Designing a minibinder against a MADS-box protein

The target is a MADS-box domain-containing protein from the Pentapetalae group of flowering plants, and the sequence used may be just one domain of it. The site consists of a beta hairpin and the helices on either side.

Target sequence: MGRGKIEIKRIENSTNRQVTFCKRRNGLLKKAYELSVLCDAEVALIVFSTRGRLYEYANNNIRSTIERYKKASDNTNTHSVQEINAAYYQQESAKLRQQIQTIQNSNRHLMGDSLSALSVKEPLWYLD

The starting design, an 86-residue minibinder: PNSAIRIYLFVTLKNPGKKKKNGEEKLAVLPIEAVVSSDEQFKILEKEISIAIKIILLLRKLGISIKSIRVRLDEDGNVEETIELN

The binder's first strand pairs with the target strand running from Glu42 to Phe48. Its first helix lies along the target helix bearing Arg24, Lys31 and Cys39, and its second strand faces the region around target Tyr69. All structures here are computed, and the effect of each edit is inferred from how a model rates the interface, not measured. Each mutant carries one binder edit and is compared with the baseline, the best design so far.

1. What does L57G, in the binder's first helix, do? The mutant is predicted to bind about as tightly as the baseline. Leu57 rests against target Cys39, whereas glycine keeps no consistent contact. Binder Leu30 and Ile49 pick up target Leu35 while a couple of other contacts fade, so the leucine appears dispensable.

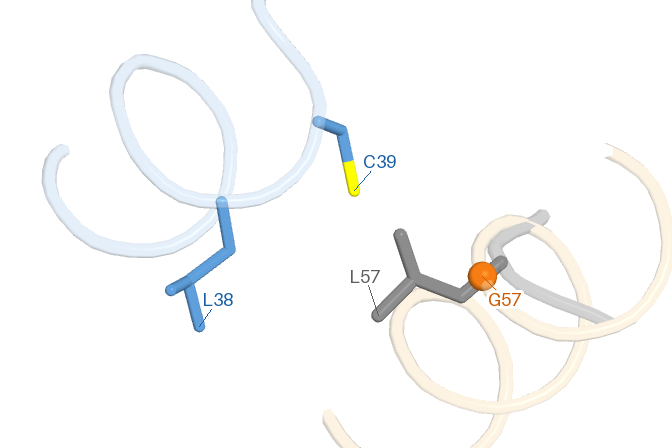
L57G beside target Leu38 and Cys39, with the old side chain in gray, the new one in orange and target residues in blue. These views use one predicted model apiece and draw its polar contacts as dashes; a bond that most other predictions lack is treated as absent in the text.

2. How does D39L, near the start of that helix, fare? It performs on a par with the baseline in silico. Asp39 forms a salt bridge with target Arg24. Leucine instead leans on Arg24 and Thr20 as the binder repositions, and that nonpolar contact may make up for the charge pair.

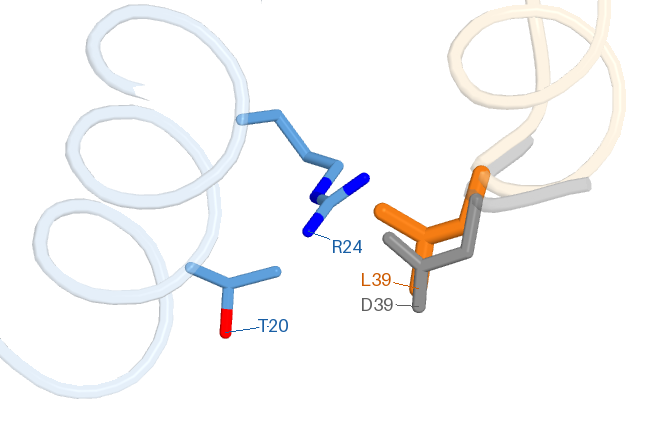
D39L with target Thr20 and Arg24.

3. What about R60K, at the helix's other end? By the model, binding is about equally likely. Arg60 lies against target Cys39 and hydrogen-bonds to its backbone. Lysine, also a long, positive donor, keeps the bond but loses the side-on contact.

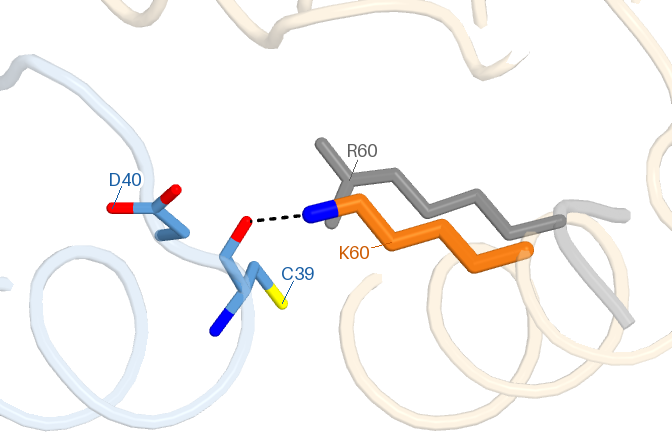
R60K with target Cys39 and Asp40.

4. What follows from I5D, in the binder's first strand? The complex is predicted to be about as stable as before. Ile5 touches target Phe21 and Leu54; aspartate keeps Phe21, loses Leu54 and hydrogen-bonds to the backbone of target Thr50. Next door, binder Arg6 gains a salt bridge with target Glu83, so polar gains may offset the nonpolar loss.

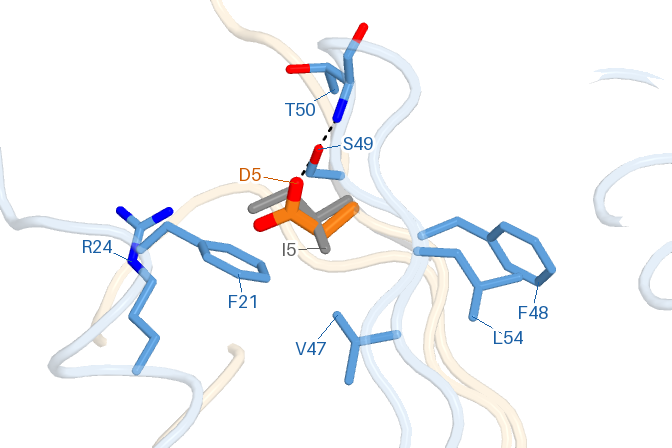
D5 of the I5D mutant among target residues including Phe21, Thr50 and Leu54.

5. How does R60Q compare? Predicted binding is essentially unchanged. Glutamine only grazes target Cys39, and arginine's hydrogen bond to that backbone is gone. Taken with R60K, this suggests that neither the bond nor the charge contributes much.

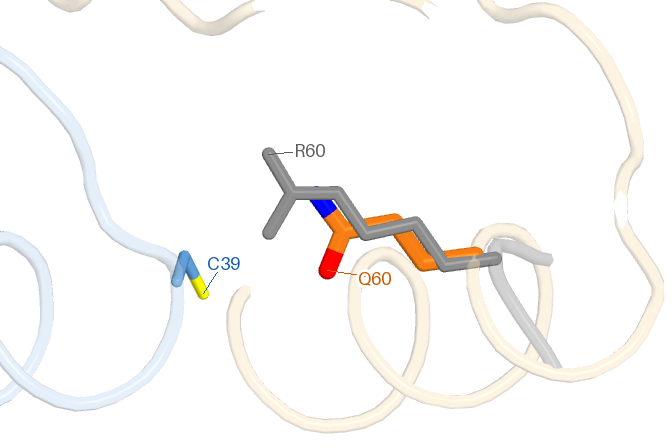
R60Q near target Cys39, with the old binder overlaid on the new pose.

6. What happens with F10P, within the paired strand? The mutant matches the baseline in silico. Like Phe10, proline touches target Tyr69 and Ile84, and it adds side-chain contact with target Ala44. A backbone hydrogen bond to Ala44 persists, presumably through the carbonyl, since proline has no amide hydrogen. Proline usually disrupts strands, so this tolerance deserves caution.

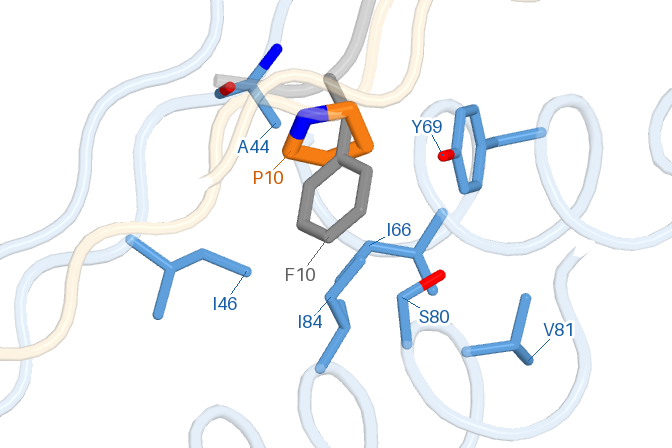
F10P with target residues including Ala44, Tyr69 and Ile84.

7. And L9I, one position earlier? It is predicted to bind with much the same strength. Both isomers sit against target Leu45. The binder moves somewhat, and target Leu35 exchanges binder Val11 for Leu30 and Ile49, so this nonpolar patch seems to accept either shape.

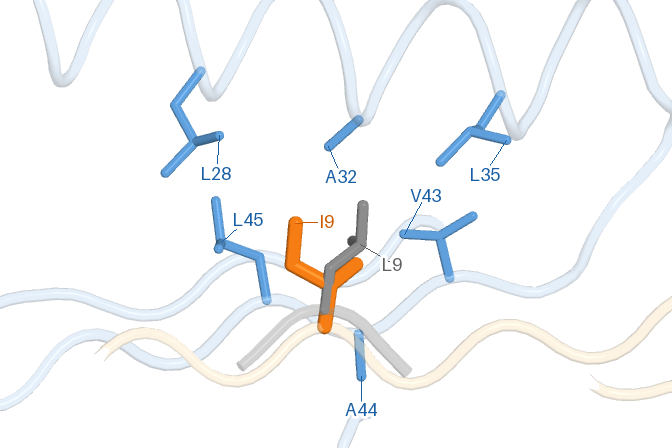
L9I with target residues including Leu35, Val43 and Leu45.

8. What does I53F, midway along the first helix, do? The mutant is predicted to bind far more weakly, and the baseline stands. Ile53 nestles among target Glu34, Leu35, Leu38 and Cys39, while phenylalanine keeps only Leu35. The binder is displaced: its Glu46 leaves target Gly27 and Lys31, and its Ile56 leaves Cys39. The ring is probably too bulky for this spot and pries the helices apart.

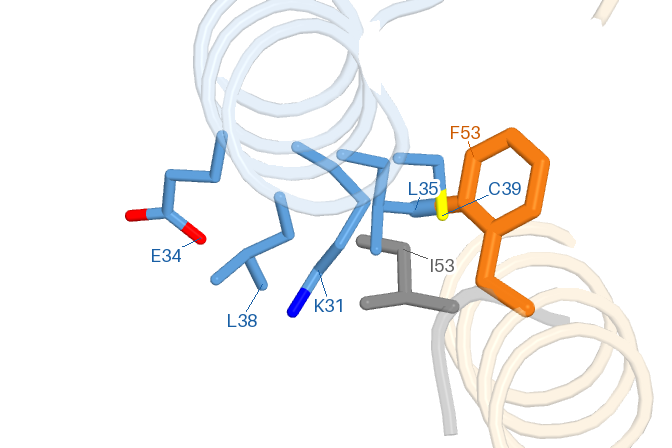
I53F with target Lys31, Glu34, Leu35, Leu38 and Cys39.

9. How does D39Q fare? By the model, it is no more or less likely to bind. Glutamine gives up aspartate's salt bridge and scarcely reaches target Arg24. Since leucine is also tolerated here, the simplest reading is that the bridge matters little.

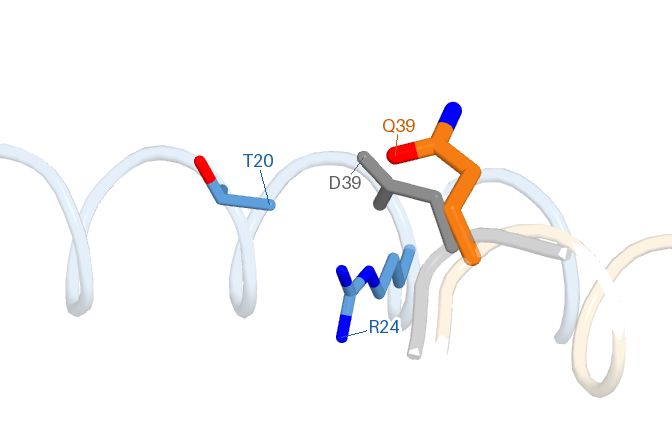
D39Q with target Thr20 and Arg24.

10. What comes of S50A, in the first helix? Predicted stability holds steady. Ser50 hydrogen-bonds to target Lys31, which alanine merely brushes. Water may satisfy the lysine about as well as the serine does.

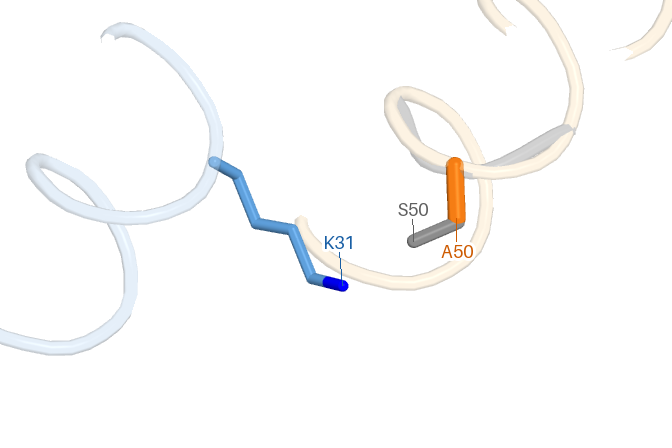
S50A near target Lys31, with the old binder overlaid on the new pose.

11. What about T12V, farther along the paired strand? The edit is predicted to stabilize the complex, and this mutant becomes the baseline. Valine keeps threonine's backbone hydrogen bond with target Glu42 and its contact with Tyr69, and also meets target Arg68. Elsewhere, binder Leu30 gains target Leu35. Swapping a hydroxyl for a methyl preserves the strand-friendly branched shape and probably better suits the tyrosine ring and the arginine's hydrocarbon stem.

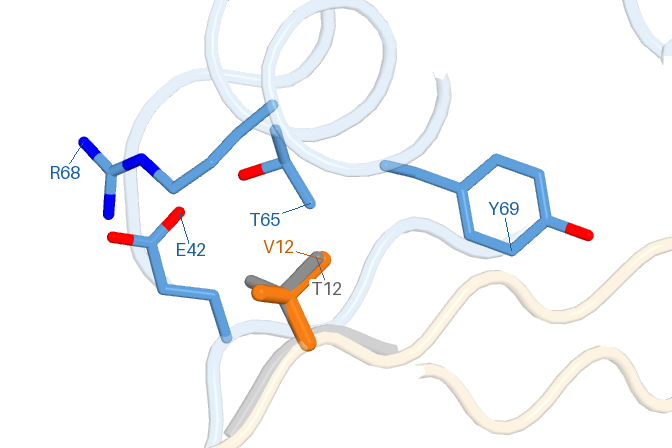
T12V with target Glu42, Thr65, Arg68 and Tyr69.

12. With Val12 in place, what does I5L do? The mutant runs level with the baseline in silico. Ile5 here touches just target Phe21, while leucine also reaches Val47 and Ser49. Binder Ser37 gains a backbone bond with target Val19, and binder Glu81 a salt bridge with target Arg10, though binder Glu48 nears the like-charged target Glu12. The added contacts bring no clear predicted benefit.

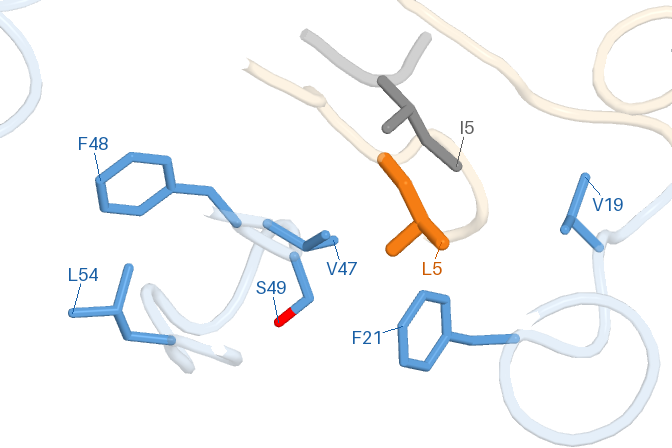
I5L with target residues including Phe21, Val47 and Ser49.

13. How does P31Y, in the binder's second strand, compare? This mutant is predicted to bind more tightly and takes over as the baseline, retaining Val12. Pro31 touches only target Tyr69. Tyrosine keeps that contact, extends to target Asn77 and hydrogen-bonds to target Ser80, while binder Glu33 switches its hydrogen bond from Ser80 to target His79. A long ring with a polar tip seems to suit this mixed surface, and removing proline may also help the strand.

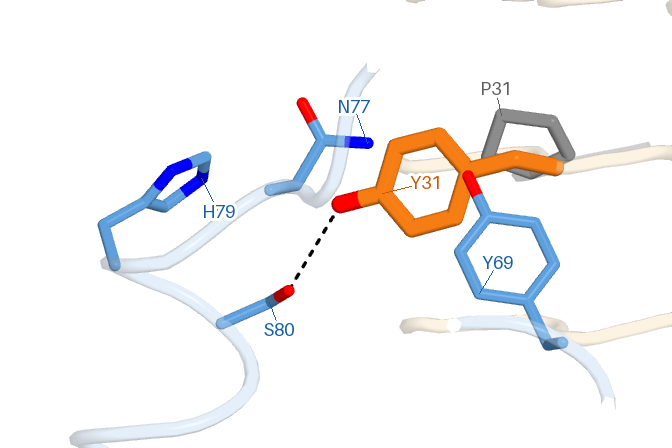
P31Y with target Tyr69, Asn77, His79 and Ser80.

14. What happens with I5T on this baseline? Predicted affinity stays about where it is. Ile5 now rests on target Phe21, Ser49 and Thr50, which the smaller threonine only skims, and binder Phe42 gains target Leu28. With aspartate and leucine also tolerated, position 5 appears to demand no particular chemistry.

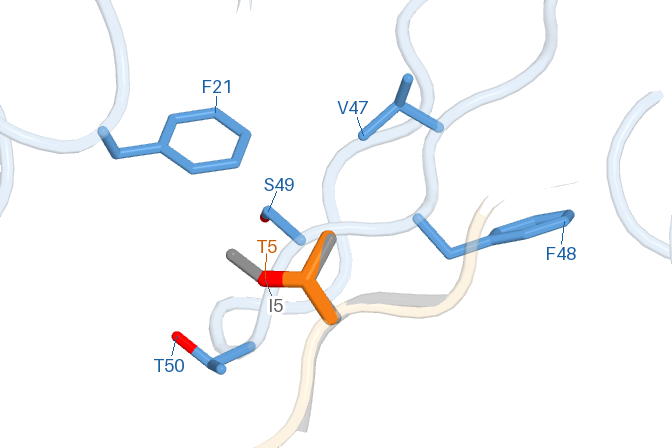
I5T with target residues including Phe21, Ser49 and Thr50.

15. And S50D? The model finds binding about as likely as before. Serine's hydrogen bond to target Lys31 becomes a salt bridge, but aspartate also sits near the negative target Glu34. Attraction and repulsion may cancel, or, as alanine suggests, this position may simply count for little.

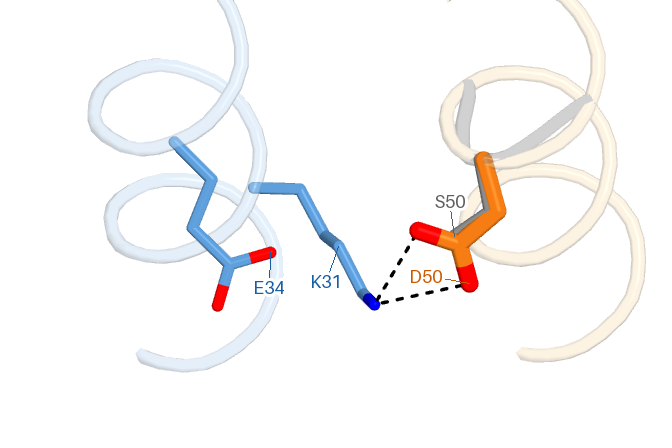
S50D with target Lys31 and Glu34.

16. What does S3N, in the binder's opening loop, do? It neither outperforms nor underperforms the baseline in silico. Serine lightly touches target Arg17 and Thr50, and asparagine only Thr50. Binder Glu46 gains a salt bridge with target Arg24, to no evident effect. The loop seems too peripheral to matter much.

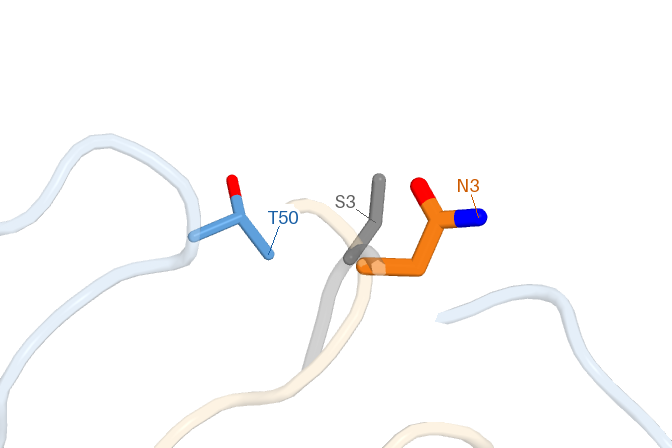
S3N near target Thr50, with the old binder overlaid on the new pose.

17. How does N15I, late in the first strand, fare? The complex is predicted to be neither more nor less stable. Neither asparagine nor isoleucine holds a contact with the target, so the added hydrophobicity has no apparent partner.

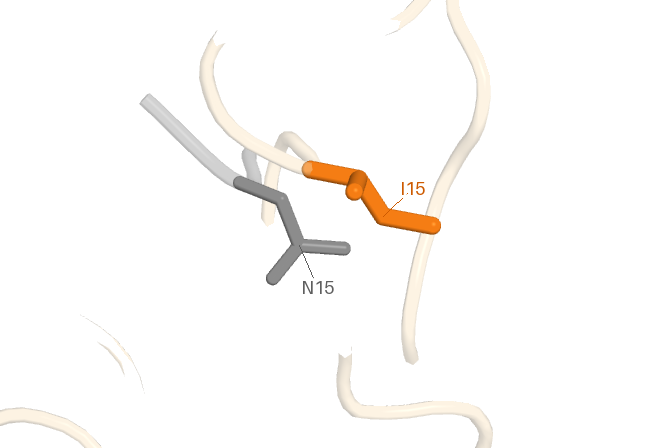
N15I, with no target residue close enough to be drawn.

The best design overall carries T12V and P31Y. It is predicted to bind more tightly than the starting design, and the model is confident in its interface.

Final sequence: PNSAIRIYLFVVLKNPGKKKKNGEEKLAVLYIEAVVSSDEQFKILEKEISIAIKIILLLRKLGISIKSIRVRLDEDGNVEETIELN

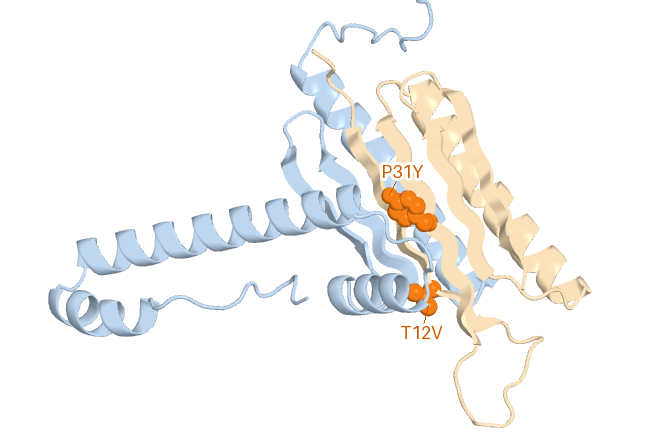
The final complex, with the target in pale blue, the binder in pale orange and the side chains that differ from the start as orange spheres.

What does this target want from a binder? The predictions favor a paired strand with nonpolar contacts on both sides. Binder Arg6, Tyr8, Phe10 and Val12 make backbone hydrogen bonds with target Phe48, Ile46, Ala44 and Glu42, while binder Ile7, Leu9 and Val11 cover target Leu28, Val47, Leu45, Leu35 and Val43. Both predicted gains come beside target Tyr69, from a small, branched, nonpolar side chain at binder position 12 and, at position 31, an aromatic one whose hydroxyl reaches target Ser80.

On the helix, the predictions favor a compact aliphatic side chain such as isoleucine at binder position 53, against target Leu35, Leu38 and Cys39, and argue against a bulky ring there. They give little reason to chase polar bonds at binder positions 39, 50 and 60, or extra contacts at position 5, since the edits tried there leave predicted binding about the same.